# Antibody substitutions against a SAM domain-containing protein

The target was the SAM domain-containing protein of Rhizophagus irregularis.

Target sequence: MDLRKHIESWTSKELASFLKRQKLQVLHLEANDFSILNNKRITGSSFLHISKDDLRRSGLELGPIIEIYSLKEKIVSVINRIETNPSAEYEKDIIYYISN

Starting antibody Fv, numbered sequentially along each chain: VH: EVQLVESGGGLVQPGGSLRLSCAASGYTASYAFINWVRQAPGKGLEWMGWISTSNGKTIYADSVKGRFTFSLDTSKSTAYLQMNSLRAEDTAVYYCARRDLLMMEEYWGQGTLVTVSS VL: DIQMTQSPSSLSASVGDRVTITCKASQNINKRLAWYQQKPGKAPKALIYSASLLYSGVPYRFSGSGSGTDFTLTISSLQPEDFATYYCQQDYKYPETFGQGTKVEIK

Computed backbone of the complex, before any changes:
């Protein structure tokens, strides 16, 4: 299962778990922000296509919107780079970049 | 709960072959890197390489390249290590470890002992 | 290949002591360093990734620091269950390599 399909298979609970791990590293989100995303049933598939306007309409404040959208763009960029150069060595290094 | 169980270890003569299994339970096949690591008796850890569950690509350490082959059976959630042309210095406990770099999770099996001796 | 050198090779400490283990890489590995704990007869357990980030479920008395070539694992208040051998590992460049280990004994 390639990286895109793997992330697209995430339930809203799995996506929330991923985002919470990013909170320990890079994201400055609060519990209410996760509640908002979960209540809107944002899955991995939804997340990869989400817009800033979608996030604003969900009820998130500007700070969380910017952080979540920036992370999504980073992940989409990583997926695209792997798909254009599918070396195993390159894939691991690029994925490691998401988590750091 | 995710568990990894290695099996297939045992006594083999130099020049012989052996296939190890690393069976996963508690989850379906997912996006990860299955690492093989060995530890000679009383010694430290040696990384042998990994196989990607996403595309089956492999990286081998030079010490095992050409003699060892990693493979997957995704229908059984099992990784395999085929060891050929075994030498006395291959005597070790062999571990498999599943690394998920997205979720930052890492699970290890209990290890299986391979002894290469006349 | 990148050599990982741990210091000390072994140490003895009392419960409650602050314990520091160092790991030196033979070349720059940025922050691509992990720490593992291994008890006799058991598989290694991952403690820290990316030099300083704890895996879920790892007690907060464990911490890591460093970047480049010099890295440190610290146990702020040693507990009886921390008797083990500790390994650092880099995954910056293939082959991935482990340090030789540091054995921590409880007095």

Every structure and binding effect described here was computed, not measured.

Mutant 1. Heavy-chain W50Y replaced a CDR-H2 tryptophan that lay against target A88 and K92. Predicted binding was essentially unchanged, and the starting design was kept. The tyrosine held K92 but lost A88, while heavy-chain F33 and S52 picked up contacts with target E91, perhaps offsetting the smaller ring.

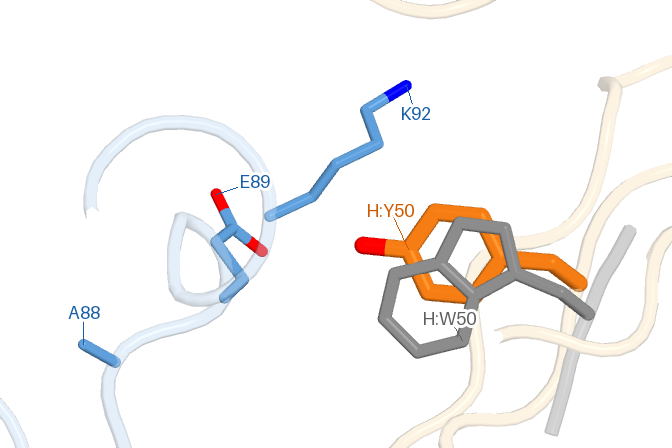
Heavy-chain W50Y near target A88, E89 and K92, with the old side chain in gray, the new one in orange and target residues in blue. These views use one predicted model apiece and draw its polar contacts as dashes; the description keeps to bonds found in a majority of the models.

Mutant 2. Heavy-chain S30R changed a CDR-H1 serine that only grazed target H6. The predicted effect was strongly negative. No reliable complex emerged, so it is only a guess that the long, charged arginine lacked room.

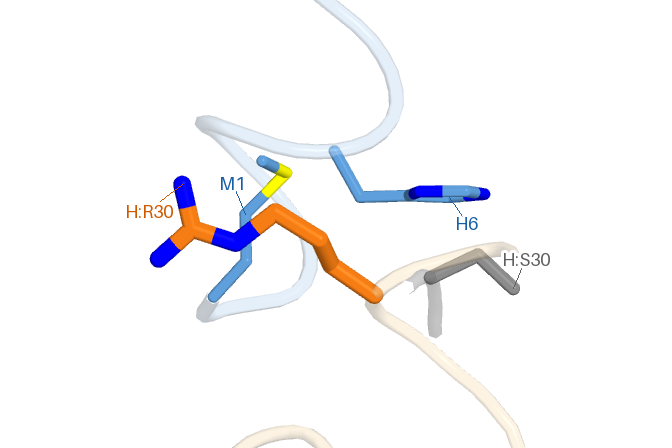
Heavy-chain S30R in superposition, with target M1 and H6.

Mutant 3. Heavy-chain I59Y was paired with light-chain D91I. The CDR-H2 isoleucine had rested on target E89, and the CDR-L3 aspartate had formed a salt bridge with target K92. This mutant ranked far lower and could not be placed confidently on the target. Removing a charge partner of the lysine is a plausible cause, but the bulkier tyrosine may also have contributed.

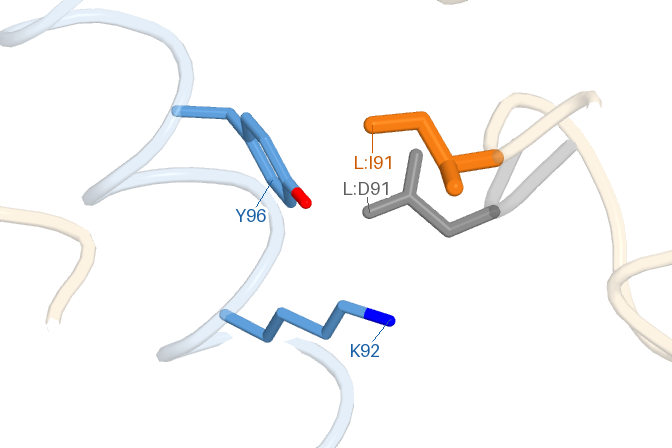
Light-chain D91I beside target K92 and Y96.

Mutant 4. Heavy-chain N55Y/M104A altered a CDR-H2 asparagine hydrogen-bonded to target E91 and a CDR-H3 methionine whose backbone bonded to target R21. Predicted binding was stronger, and this became the best design so far. The tyrosine reached target D2 and I82, and the alanine packed against R21. Heavy-chain S54 lost its hydrogen bond to target E91 as S52 gained one, and some CDR-H3 packing was lost. Added aromatic surface or a better fit beside R21 could explain the gain; neither substitution was tested alone.

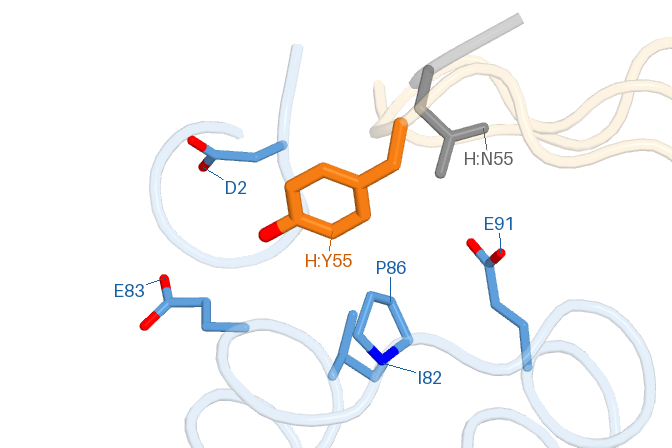
Heavy-chain N55Y with target D2, I82, E83, P86 and E91.

Mutant 5. Light-chain L53I changed a CDR-L2 leucine with no consistent target contact. The predicted effect was positive, and the substitution was carried forward. The isoleucine merely brushed target R21, while the distant heavy-chain K57 gained packing and a hydrogen bond with target N85. The local contacts do little to explain the improvement.

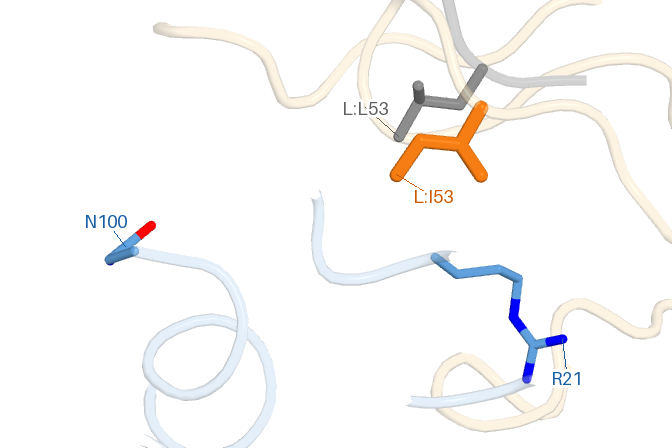
Light-chain L53I near target R21 and N100.

Mutant 6. Heavy-chain Y31N was combined with light-chain D91N. The CDR-H1 tyrosine had touched target D2, L3, H6 and I95, and had both packed against and hydrogen-bonded to target E91. The aspartate had engaged target K92 and Y96. The pair ranked lower than the best design so far. The antibody docked differently, with heavy-chain N31 at target Y97 and light-chain N91 skimming target S87 and Y90. Losing the well-connected ring, the charge or both probably undid the original arrangement.

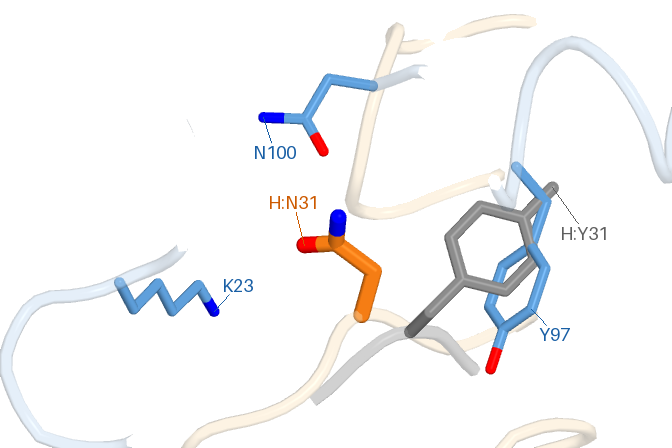
Heavy-chain Y31N in superposition, with target K23, Y97 and N100.

Mutant 7. Light-chain Y94L replaced a CDR-L3 tyrosine lying against target E89. Predicted binding was much weaker. The leucine found no lasting contact, the antibody shifted, and heavy-chain W50 and K57 lost target A88 and N85, respectively. The tyrosine may have steadied this whole side of the interface.

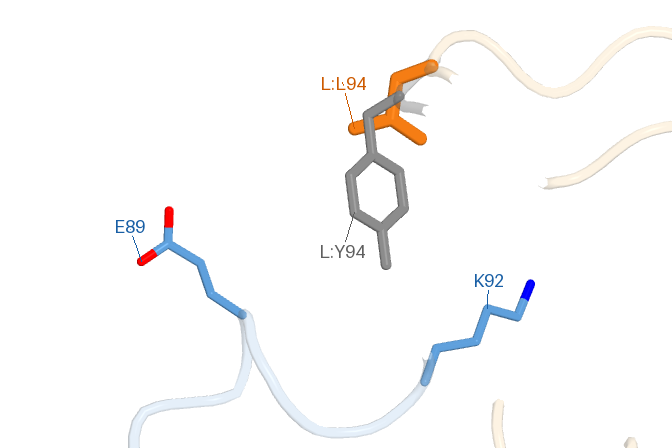
Light-chain Y94L with target E89 and K92.

Mutant 8. Light-chain Y94F removed only the hydroxyl from that same ring on target E89. It ranked lower, though the drop was smaller than with leucine. The phenylalanine touched target E89 and Y90, but in a different binding orientation. Together, the two mutants suggest that both ring and hydroxyl mattered, although the tyrosine had shown no hydrogen bond to the target.

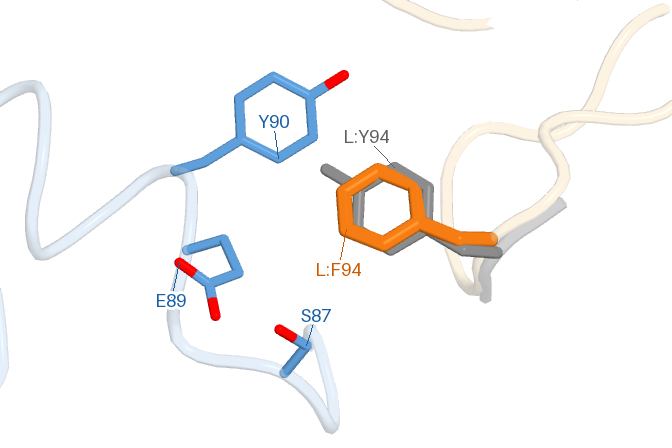
Light-chain Y94F in superposition, with target S87, E89 and Y90.

Mutant 9. Heavy-chain S30T/I59T changed a serine that now packed against target H6 and an isoleucine that covered target A88 and E89. The pair had a large negative predicted effect, and no dependable pose was found. Threonine adds a branch at the first site and removes nonpolar surface at the second, and either could have been responsible.

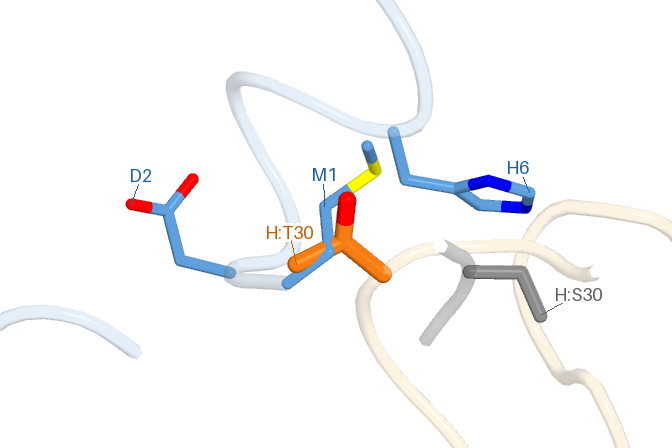
Heavy-chain S30T in superposition, with target M1, D2 and H6.

Mutant 10. Light-chain E96R reversed the charge of a CDR-L3 glutamate salt-bridged to target K92. Predicted binding became far weaker, with no convincing docking. Heavy-chain R99 already sat close to that lysine, so another arginine probably turned attraction into repulsion.

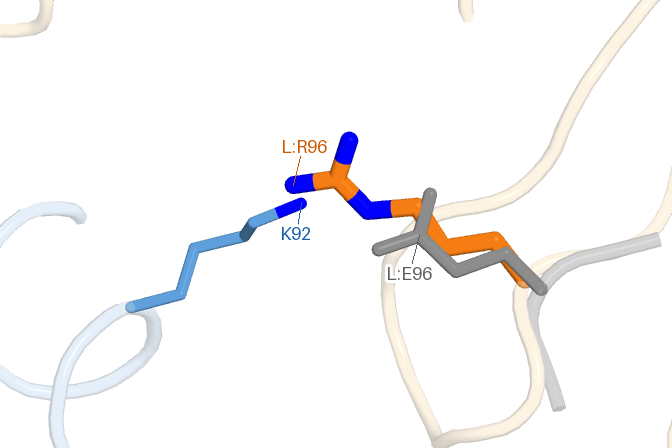
Light-chain E96R in superposition, with target K92.

Mutant 11. Heavy-chain L102E replaced a CDR-H3 leucine nestled among target I7, W10, F18 and I95, with its backbone bonded to target R21. The mutant ranked far lower. The antibody took another pose, placing the glutamate by target K74 and R81. Burying a carboxylate in the original hydrophobic pocket was presumably too costly.

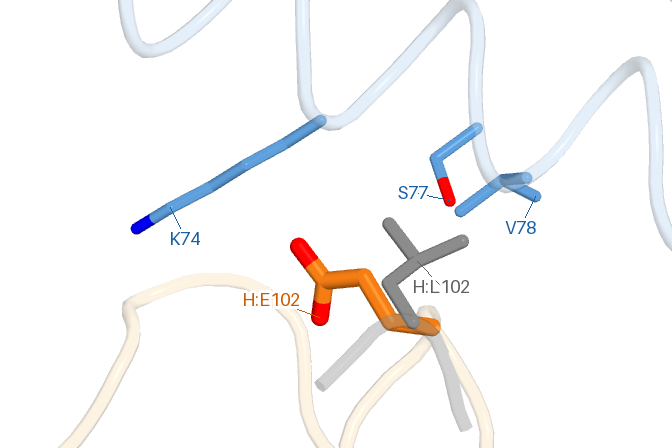
Heavy-chain L102E in superposition, with target K74, S77 and V78.

Mutant 12. Heavy-chain L102F offered an aromatic ring to the same pocket of target I7, W10, F18 and I95. Here the predicted effect was strongly negative. The pose changed, and the phenylalanine settled on target I75 and V78. The pocket seemed to require leucine's size and shape as well as its hydrophobicity.

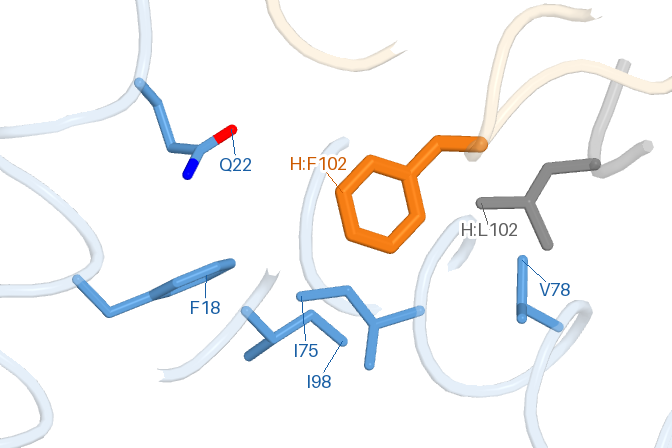
Heavy-chain L102F in superposition, with target F18, Q22, I75, V78 and I98.

Mutant 13. Heavy-chain S52L replaced the CDR-H2 serine hydrogen-bonded to target E91. It ranked higher and became the best design so far. The leucine packed against E91, and heavy-chain K57 formed a salt bridge with that glutamate, although heavy-chain L101 lost contact with target K92. Nonpolar packing plus a charged partner apparently suited the glutamate better than the serine hydroxyl had.

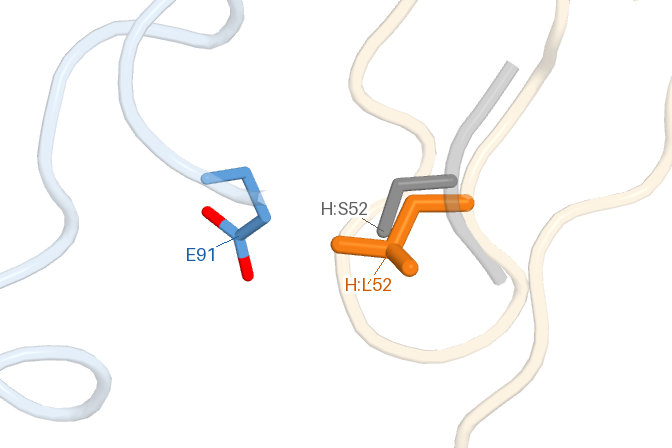
Heavy-chain S52L beside target E91.

Mutant 14. Heavy-chain Y55N came with light-chain D91Q. The tyrosine by now only skimmed target I82, E83 and N85, while the aspartate held its salt bridge to target K92 and its packing and hydrogen bond with target Y96. Predicted binding was much weaker. The restored asparagine bonded to target E91, but heavy-chain F33 and K57 lost their contacts with that residue. The glutamine kept Y96 and bonded to K92 through its own backbone. Lost salt bridges on both chains may explain the drop, which cannot be assigned to either substitution.

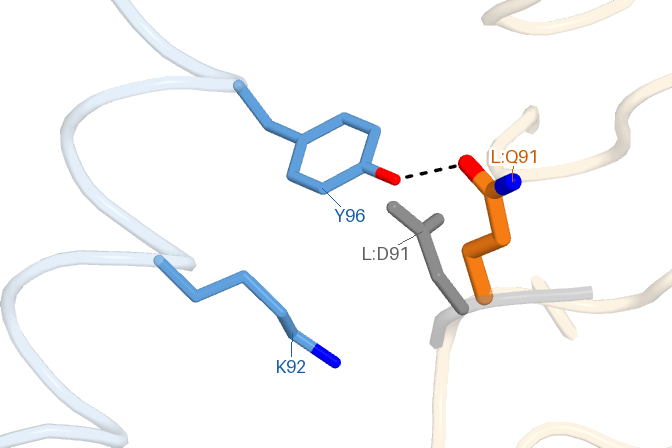
Light-chain D91Q with target K92 and Y96.

Mutant 15. Light-chain D91Y changed only that aspartate, the partner of target K92 and Y96. The result ranked far below the best design so far. The tyrosine lay against K92 without a salt bridge and lost Y96, while heavy-chain W50, L52 and I59 each lost a contact. Every mutant lacking this aspartate had fared worse, suggesting a need for a compact acidic side chain, though only this one isolated the position.

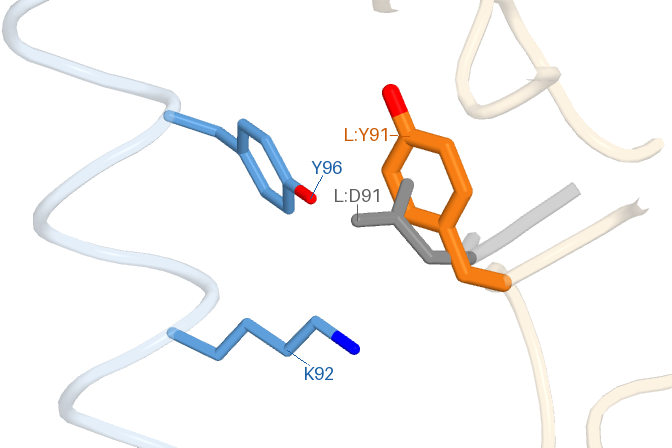
Light-chain D91Y with target K92 and Y96.

Mutant 16. Heavy-chain M103N replaced a CDR-H3 methionine that rested on target W10 and E14 and bonded to target R21 through its backbone. The predicted effect was large and negative. With no trustworthy complex to inspect, a reasonable inference is that the short, polar asparagine could not cover the tryptophan.

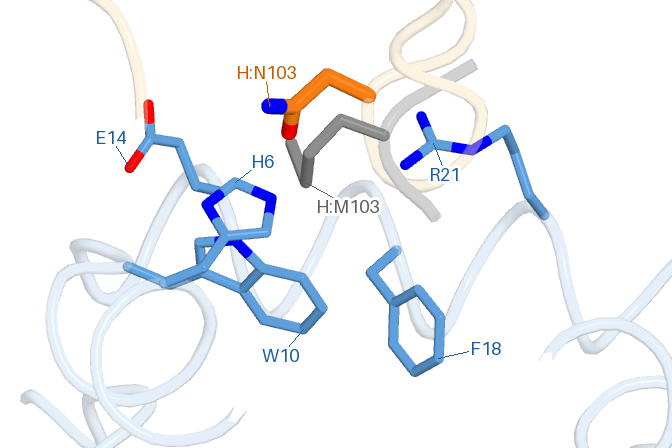
Heavy-chain M103N in superposition, with target H6, W10, E14, F18 and R21.

Mutant 17. Heavy-chain Y27T/F33L changed two CDR-H1 aromatics: a tyrosine with no persistent target contact and a phenylalanine lying against target E91 and K92. Predicted binding was far weaker. Neither new residue held the target, the pose shifted, and heavy-chain Y31 and W50 lost packing. Loss of the phenylalanine ring is the more direct explanation, but the tyrosine may have supported the loop's shape.

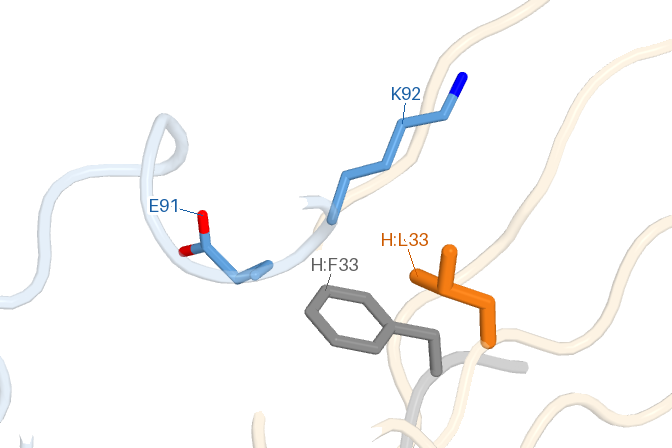
Heavy-chain F33L with target E91 and K92.

The best design overall was mutant 13, carrying heavy-chain S52L/N55Y/M104A and light-chain L53I. It ranked far higher than the starting design, and its interface was predicted with confidence.

Final sequence: VH: EVQLVESGGGLVQPGGSLRLSCAASGYTASYAFINWVRQAPGKGLEWMGWILTSYGKTIYADSVKGRFTFSLDTSKSTAYLQMNSLRAEDTAVYYCARRDLLMAEEYWGQGTLVTVSS VL: DIQMTQSPSSLSASVGDRVTITCKASQNINKRLAWYQQKPGKAPKALIYSASILYSGVPYRFSGSGSGTDFTLTISSLQPEDFATYYCQQDYKYPETFGQGTKVEIK

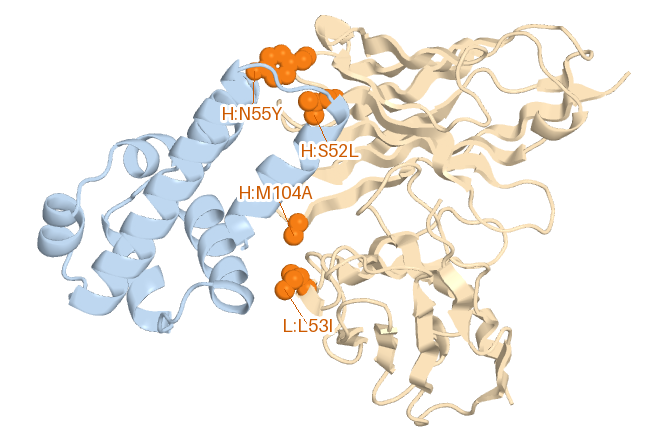
The final complex, with the target in pale blue, the antibody in pale orange and side chains that differ from the start as orange spheres.

The predictions favor a binder that meets target K92 with two acidic side chains, light-chain D91 and E96, and flanks it with aromatics such as heavy-chain F33 and W50. Tyrosine did about as well as tryptophan at the latter position. They also favor leucine at heavy-chain 102, in the pocket of target I7, W10, F18 and I95, and a long nonpolar side chain like heavy-chain M103 over target W10, with the backbone of both residues bonding to target R21.

Around target E91, the preferred model combined packing from heavy-chain L52, a salt bridge from heavy-chain K57 and a hydrogen bond from heavy-chain Y31, whose ring also reached the target's first helix. Target E89 was best served by tyrosine at light-chain 94. Heavy-chain Y55 and A104 were favored as a pair, and light-chain I53 for less clear reasons.

The predictions argue against removing or reversing the negative charges facing target K92, putting an acid or an aromatic ring into the leucine pocket, placing a short polar residue over target W10, and trimming light-chain Y94. Heavy-chain 30 is probably best left small, and heavy-chain Y31, F33 and I59 are best retained, although those three were changed only alongside other substitutions.